The target is small ribosomal subunit protein uS8, from bacteria.

Target sequence: MMTDPISDMLARIRNAALARHDRAEMPHSHVKQHIAAVLKAEGFLDDVRVSEGEGRKTLTLVMRYGRDRASAIDGVRRISAPGRRVYVRFDRIPRVRSGMGISILSTSRGVMTDRQAREQRVGGELLCEVW

Starting antibody Fv, numbered sequentially along each chain: VH: EVQLVQSGAEVKKPGSSVKVSCKASGYFFLRFTISWVRQAPGQGLEWMGEIEVEKGKAYYAQKFQGRVTITADESTSTAYMELSSLRSEDTAVYYCARGGFDSSYLLYWGQGTLVTVSS VL: NFMLTQPHSVSESPGKTVTISCTRSSGSITSSTVQWYQQRPGSAPTTVIYRDKIRPSGVPDRFSGSIDSSSNSASLTISGLKTEDEADYYCQSYDSSFKTLVFGGGTKLTVL

Folding the sequences together gives this model.
């Protein structure tokens, strides 16, 4: 049983990027899938897949590398965690790496980036940062 | 759901220019390249060039250097390809395609725009 | 610039396996990744393999890509052929010297 599935997801992403693996796999959840979709749309991942075998769903992230094999992901950080949740208003969302990275929020309008949250004027739980 | 939707078919006279649009959705337009690939009737795929949207920098195949201009409008998430001094051999289907971060591969393709050059 | 050479056509029966080759004329096939595109008549191309061996979502696992450094070539292999696989197939690589995408001439696959 996993105490923070989002932290586990981020660790698997970081490890895959460091090792330059083609993919990172993890148990599926809807929250993880929504975070992965944001990462794909922002250009941090090539693809996101869900597969099912023996009654269990697996989330597969296809890692993205440049033609010189540099990872699209330099780092990840968990912000809000069980036992210490972090919520922010749309006008108080901090910038990541002076705008070169993103943060991902869980909002009433779904899982989105800091830029999208500011544009939609919605706050929420600050899940993680990716750069 | 990444989508690339191109402008409609065009009929042009020799010597004129054509500008094909490619509206992108389902991803952060600024962080990706857009390539343009054409296909003459019965022929193979031919790369024309690309634009790195974030930097506003375009790269062109040597064959088209001086005749093609590739641009992007960040505010509308739309890329454009303009080909000037049209000739009959420019009759082709023109595709936009979204590449990877560094444009070495193409993952998503537009539906194509037929440009017919006839006198 | 290098060239990518493909056979003009290949054919095989349903249920069988076909391999389409893509040979690079100069420089190493491993200098850049190889992509494979499928184009059915009247349709836009779709990507079936990228980065030598990766299938995009929705592409059946009977499609596979491989690299052979000794023959300086890439291959697309389609097993369990179906009539819907009848299409033109193009390989593509990147020329870092000229910053261009290079396509092969295409291979027409017929499923008899």

Every structure and every effect on binding here is a computational judgement of a predicted interface, not a measurement.

## Mutant 1

Q: Heavy-chain Gly100, in CDR-H3, only grazes target Arg64. Does Gly100Pro make the antibody bind better?

A: No, it is predicted to bind worse, so the starting design remains the parent sequence. No reliable pose emerges to explain why, though proline may restrict a loop that needs glycine's flexibility.

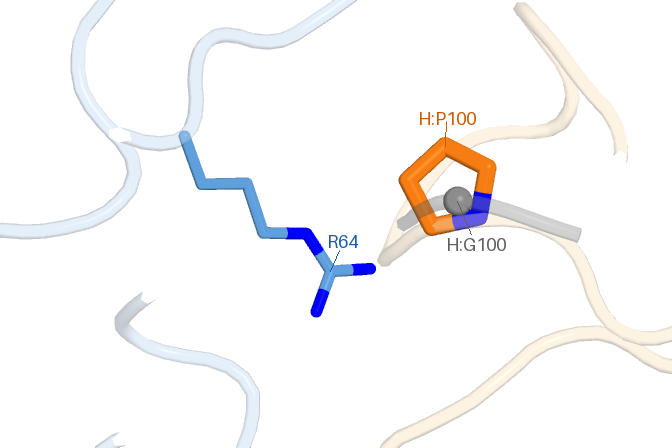
Heavy-chain Gly100Pro near target Arg64, with the old side chain gray, the new one orange and the target blue. Here and below, any dashes link polar atoms that lie close in one sampled model; the text follows the consensus of the predictions, so the two can differ.

## Mutant 2

Q: In CDR-H3, heavy-chain Phe101 brushes target Gly43 and Arg64, and heavy-chain Ser104 brushes target Arg67. What verdict would you give Phe101Lys + Ser104Asp?

A: Favourable; predicted binding goes up, and this becomes the parent sequence. Lys101 makes little contact, but Asp104 rests against target Arg67, which also gains a hydrogen bond from the backbone of heavy-chain Ser103. Light-chain Arg51 loses its salt bridge to target Asp46. An acid beside the positive Arg67 plausibly helps, although neither mutation is tested alone.

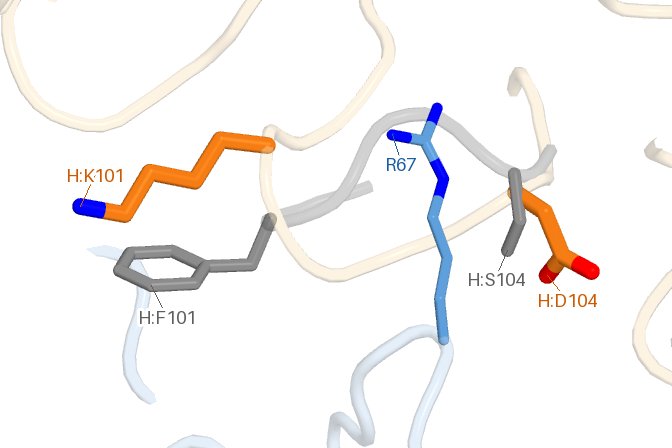
Heavy-chain Phe101Lys + Ser104Asp near target Arg67, with the old binder laid onto the new pose.

## Mutant 3

Q: Heavy-chain Phe28, in CDR-H1, lies against target Glu42 and Arg115 and shares a backbone hydrogen bond with target Ala41. The backbone of light-chain Thr30, in CDR-L1, bonds to target Arg69. Does Phe28Asp + Thr30Trp give better affinity than the parent sequence has?

A: No, far poorer predicted affinity, and the antibody cannot be placed with confidence. Aspartate may be repelled by target Glu42, or tryptophan may be too bulky; the pairing leaves the cause open.

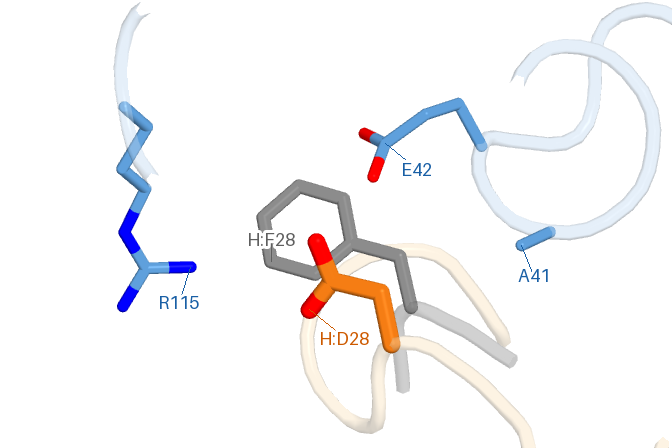
Heavy-chain Phe28Asp with target Ala41, Glu42 and Arg115.

## Mutant 4

Q: Heavy-chain Phe28 still meets target Ala41, Glu42 and Arg115, while light-chain Ile54, in CDR-L2, touches target Asp22. What would you expect Phe28Gln + Ile54Asn to do to binding?

A: Probably weaken it greatly, according to the prediction, which yields no dependable pose. Glutamine may fit poorly, or CDR-L2 may need its hydrophobic isoleucine, but there are no contacts to decide between them.

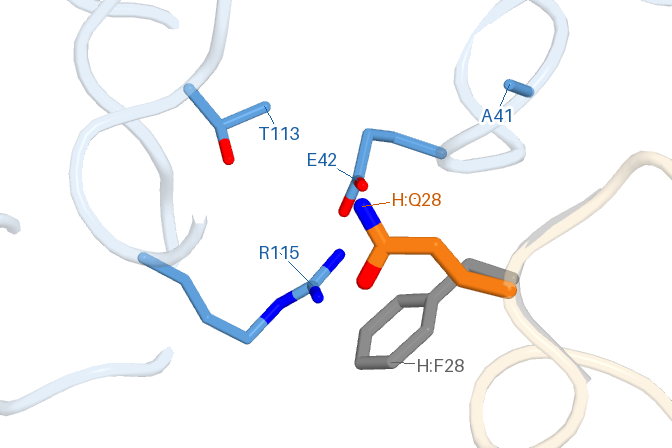
Heavy-chain Phe28Gln, laid onto the earlier design's pose, with target Ala41, Glu42, Thr113 and Arg115.

## Mutant 5

Q: Heavy-chain Phe28 sets a nonpolar ring against target Glu42 and Arg115, both charged helix residues. With Phe28Asn alone, is binding tightened or loosened?

A: Greatly tightened, by the look of the model, and this becomes the parent sequence. Asn28 keeps the backbone bond to target Ala41 and adds a hydrogen bond to target Glu42, while light-chain Arg51 regains its salt bridge to target Asp46. A short, neutral hydrogen-bond donor seems to suit the site. Aspartate lacks that donor and glutamine is longer, though their partner mutations cloud the comparison.

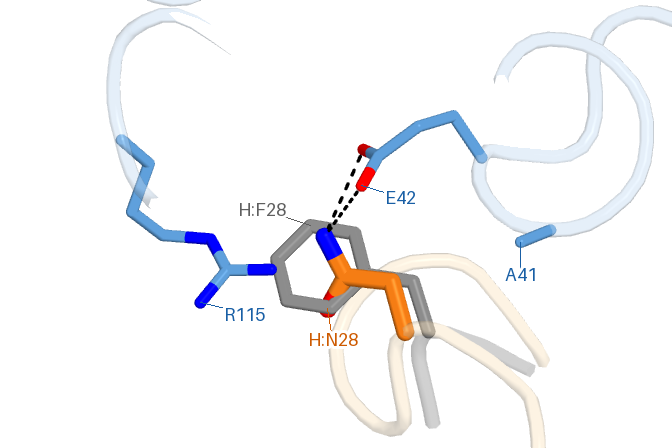
Heavy-chain Phe28Asn with target Ala41, Glu42 and Arg115.

## Mutant 6

Q: Heavy-chain Phe32, in CDR-H1, lies across target Glu42, Gly43 and Arg64. Does Phe32Ile improve binding?

A: No, modelled binding is worse. Ile32 holds no consistent contact with the target. Some contacts form elsewhere, but light-chain Arg51 lets go of target Asp46 and Met63, and light-chain Ser57 loses its bond to target Asp47. The smaller, branched side chain probably cannot cover the surface that the flat ring reaches.

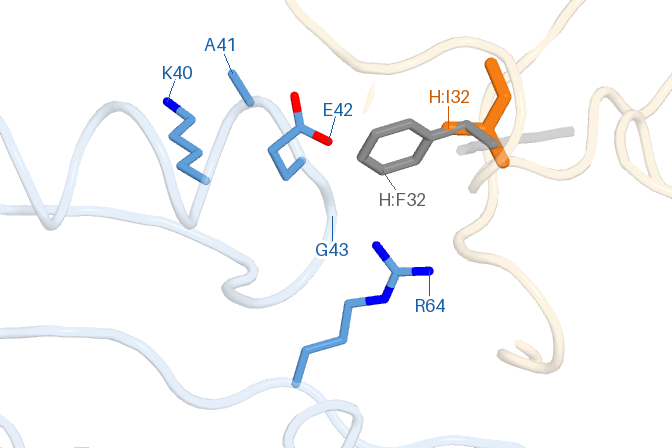
Heavy-chain Phe32Ile with target Glu42, Gly43 and Arg64.

## Mutant 7

Q: Heavy-chain Arg31, in CDR-H1, forms a salt bridge with target Glu42. Light-chain Ser57, in CDR-L2, hydrogen-bonds to target Asp47. How would you judge Arg31Tyr + Ser57Asp?

A: Very unfavourable; computed binding falls sharply, and no trustworthy pose remains. Tyrosine cannot keep the salt bridge, and aspartate would put one acid beside another. Either change could be responsible.

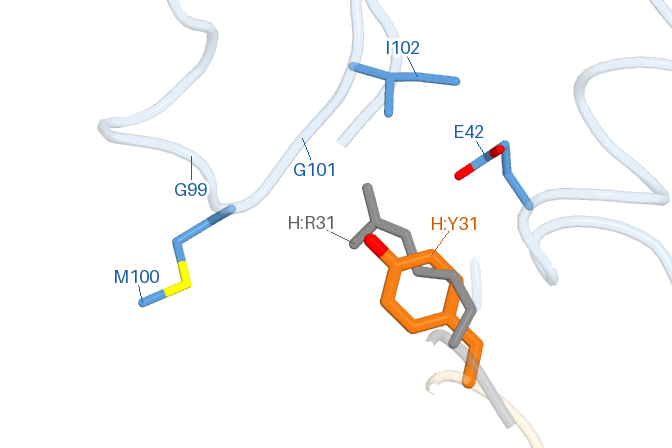
Heavy-chain Arg31Tyr with target Glu42 and the target loop from Gly99 to Ile102.

## Mutant 8

Q: Heavy-chain Arg31 presses against target Glu42 as well as pairing with its charge. Does Arg31Leu alone give better affinity than the parent sequence has?

A: No, much poorer affinity is predicted. Leu31 still touches target Glu42, but the salt bridge is gone, as is the bond from light-chain Ser57 to target Asp47. A new contact between heavy-chain Leu107 and target Asp46 does not compensate. Positive charge appears to matter here, which also fits the tyrosine result.

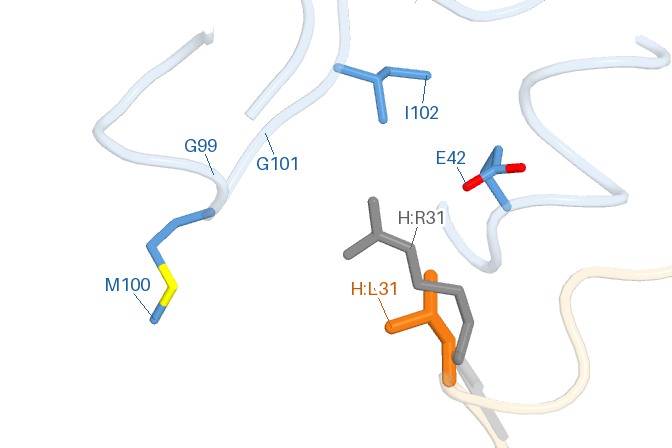
Heavy-chain Arg31Leu with target Glu42 and the target loop from Gly99 to Ile102.

## Mutant 9

Q: Heavy-chain Asp102, in CDR-H3, bonds backbone to backbone with target Arg67. Light-chain Thr30 now has no stable target contact. What would you expect from Asp102Thr + Thr30Ile, if anything?

A: Weaker binding is the prediction. Thr102 keeps the backbone bond and Ile30 just reaches target Arg69, so the contacts do not explain the drop. Losing a negative charge near target Arg67 is one possibility.

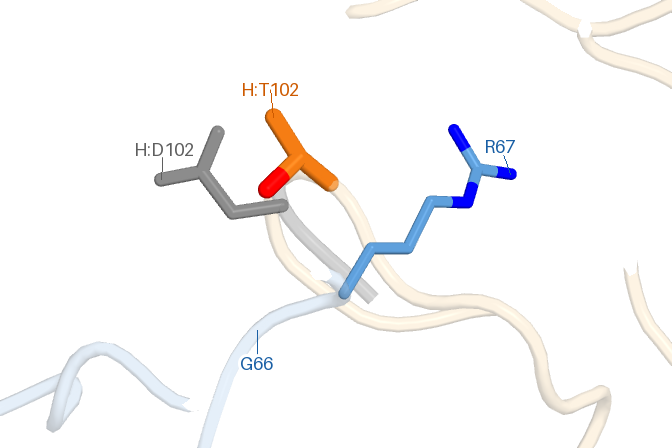
Heavy-chain Asp102Thr with target Gly66 and Arg67.

## Mutant 10

Q: Light-chain Ser57 hydrogen-bonds to Asp47 on a target strand. Does Ser57Pro tighten or loosen binding?

A: It loosens predicted binding considerably. Pro57 sits against target Asp47, but the hydrogen bond disappears. Proline has neither a hydroxyl nor a backbone NH, suggesting that this position needs a donor.

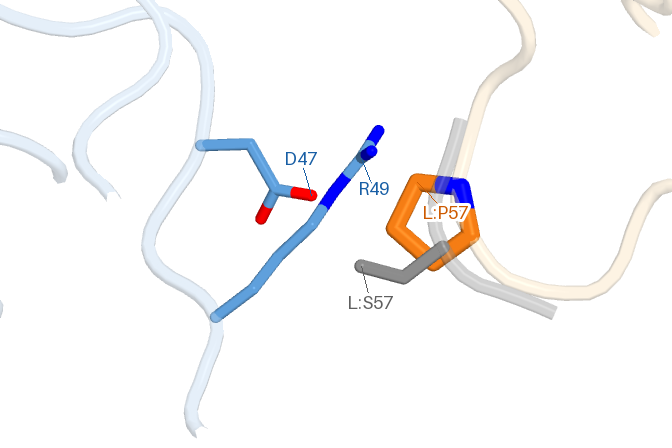
Light-chain Ser57Pro with target Asp47 and Arg49.

## Mutant 11

Q: Light-chain Ser57 bonds to target Asp47, and light-chain Tyr94, in CDR-L3, leans on target Arg67. Does Ser57Glu + Tyr94Glu make the antibody bind better?

A: Yes, computed binding goes up, and this becomes the parent sequence. Glu94 forms a salt bridge with target Arg67. Heavy-chain Asp102 engages target Gly66 and Arg67 more closely, while heavy-chain Asp104 loses its contact there. Glu57 bonds to target Asp47 through its backbone and lies against target Arg49.

The new salt bridge may outweigh the repulsion between Glu57 and target Asp47, but neither mutation can be credited alone. An acid is at least tolerated at light-chain position 57, so Ser57Asp need not explain mutant 7.

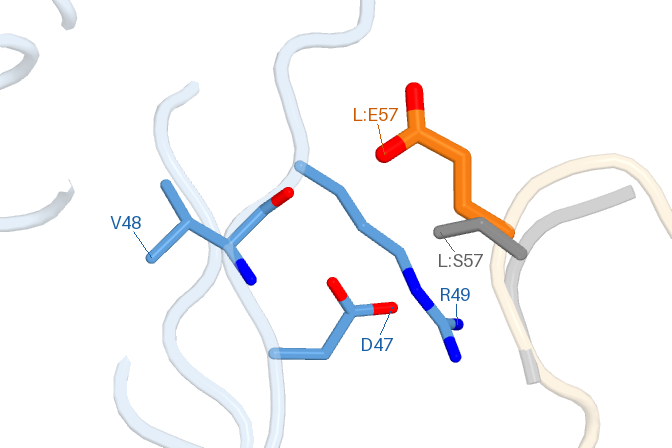
Light-chain Ser57Glu with target Asp47, Val48 and Arg49.

## Mutant 12

Q: In CDR-H3, the backbone of heavy-chain Ser103 bonds to target Arg67, and heavy-chain Tyr105 touches and hydrogen-bonds to target Asp46. What is your verdict on Ser103Arg + Tyr105His?

A: Strongly unfavourable; predicted binding drops steeply. Arg103 brings a positive charge close to target Arg67, and His105 scarcely reaches target Asp46. Repulsion and the lost hydrogen bonds could both contribute.

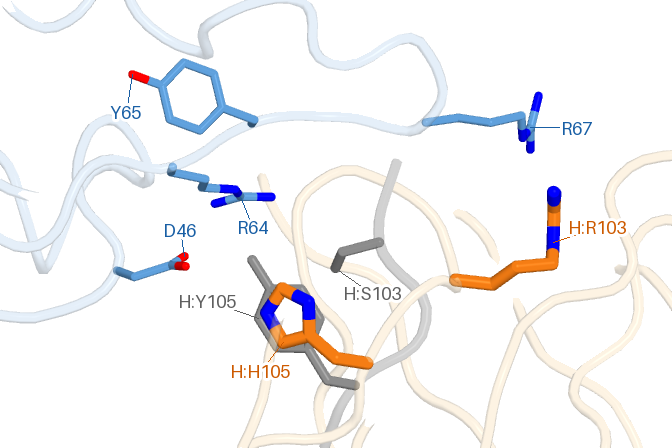
Heavy-chain Ser103Arg + Tyr105His with target Asp46, Arg64, Tyr65 and Arg67.

## Mutant 13

Q: Heavy-chain Asp102 now holds target Arg67 through hydrogen bonds and a salt bridge and touches target Gly66, but it also sits near the negative target Asp68. Does Asp102Lys improve affinity over the parent sequence?

A: No, modelled affinity is far poorer. Lys102 only skims target Arg67, which pairs with heavy-chain Glu50 instead. Attraction to that arginine apparently matters more than repulsion from target Asp68, consistent with the decline in the mutant carrying Asp102Thr.

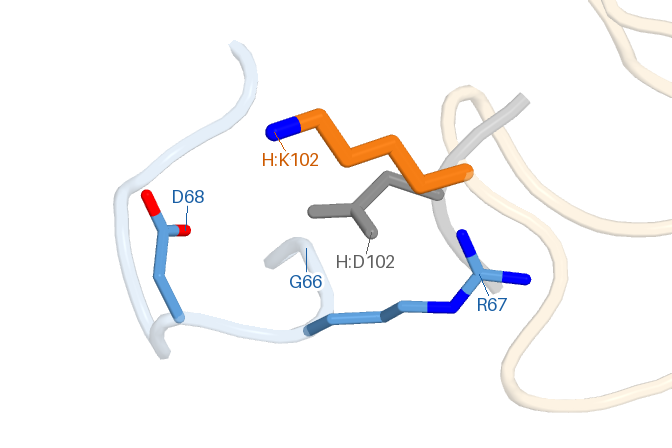
Heavy-chain Asp102Lys with target Gly66, Arg67 and Asp68.

## Mutant 14

Q: Heavy-chain Tyr105 and light-chain Tyr50, a framework residue, both rest on target Asp46, and Tyr105 also hydrogen-bonds to it. What would you expect Tyr105Phe + Tyr50Ile to do?

A: It is predicted to weaken binding severely. Phe105 still touches target Asp46 but has no hydroxyl to bond with, and Ile50 makes no lasting contact. Heavy-chain Ser103 also loses its backbone bond to target Arg67. Both replacements of Tyr105 forfeit its hydrogen bond, which suggests that it matters, though neither is tested alone.

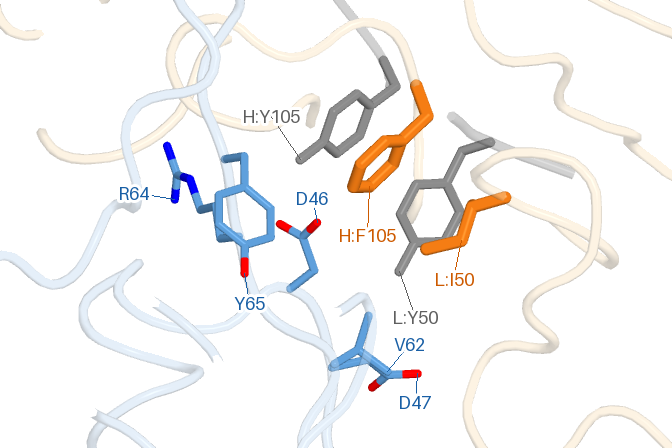
Heavy-chain Tyr105Phe + light-chain Tyr50Ile with target Asp46, Asp47, Val62, Arg64 and Tyr65.

## What the predictions favor

The best design in the series is mutant 11, predicted to bind far better than the start. It carries heavy-chain Phe28Asn + Phe101Lys + Ser104Asp and light-chain Ser57Glu + Tyr94Glu, and its interface is modelled with confidence.

Final sequence: VH: EVQLVQSGAEVKKPGSSVKVSCKASGYNFLRFTISWVRQAPGQGLEWMGEIEVEKGKAYYAQKFQGRVTITADESTSTAYMELSSLRSEDTAVYYCARGGKDSDYLLYWGQGTLVTVSS VL: NFMLTQPHSVSESPGKTVTISCTRSSGSITSSTVQWYQQRPGSAPTTVIYRDKIRPEGVPDRFSGSIDSSSNSASLTISGLKTEDEADYYCQSEDSSFKTLVFGGGTKLTVL

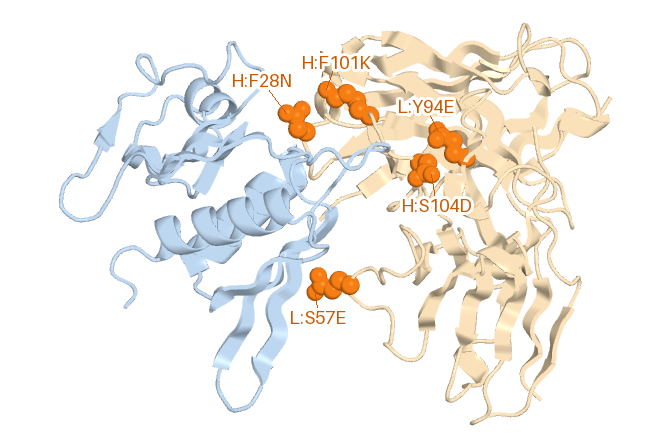
The final complex, with the target pale blue, the binder pale orange and side chains that differ from the start as orange spheres.

Around target Ala41, Glu42 and Gly43, the predictions favor a short neutral donor at heavy-chain 28, a positive charge at heavy-chain 31 and an aromatic ring at heavy-chain 32. Single mutations support each preference.

At target Arg67, they favor acids: aspartate at heavy-chain 102 most clearly, with glutamate at light-chain 94 and aspartate at heavy-chain 104 supported only by paired mutations.

Along the target strand from Asp46 to Arg49, they favor a residue able to donate a hydrogen bond at light-chain 57 and, less certainly, tyrosines at heavy-chain 105 and light-chain 50. Light-chain Arg51 and Lys53, never varied, supply positive charge to target Asp22, and Arg51 also pairs with target Asp46.

The predictions argue against proline at heavy-chain 100 or light-chain 57, against positive side chains facing target Arg67, and against giving up a salt bridge or hydrogen bond to the target's acids for nonpolar contact alone.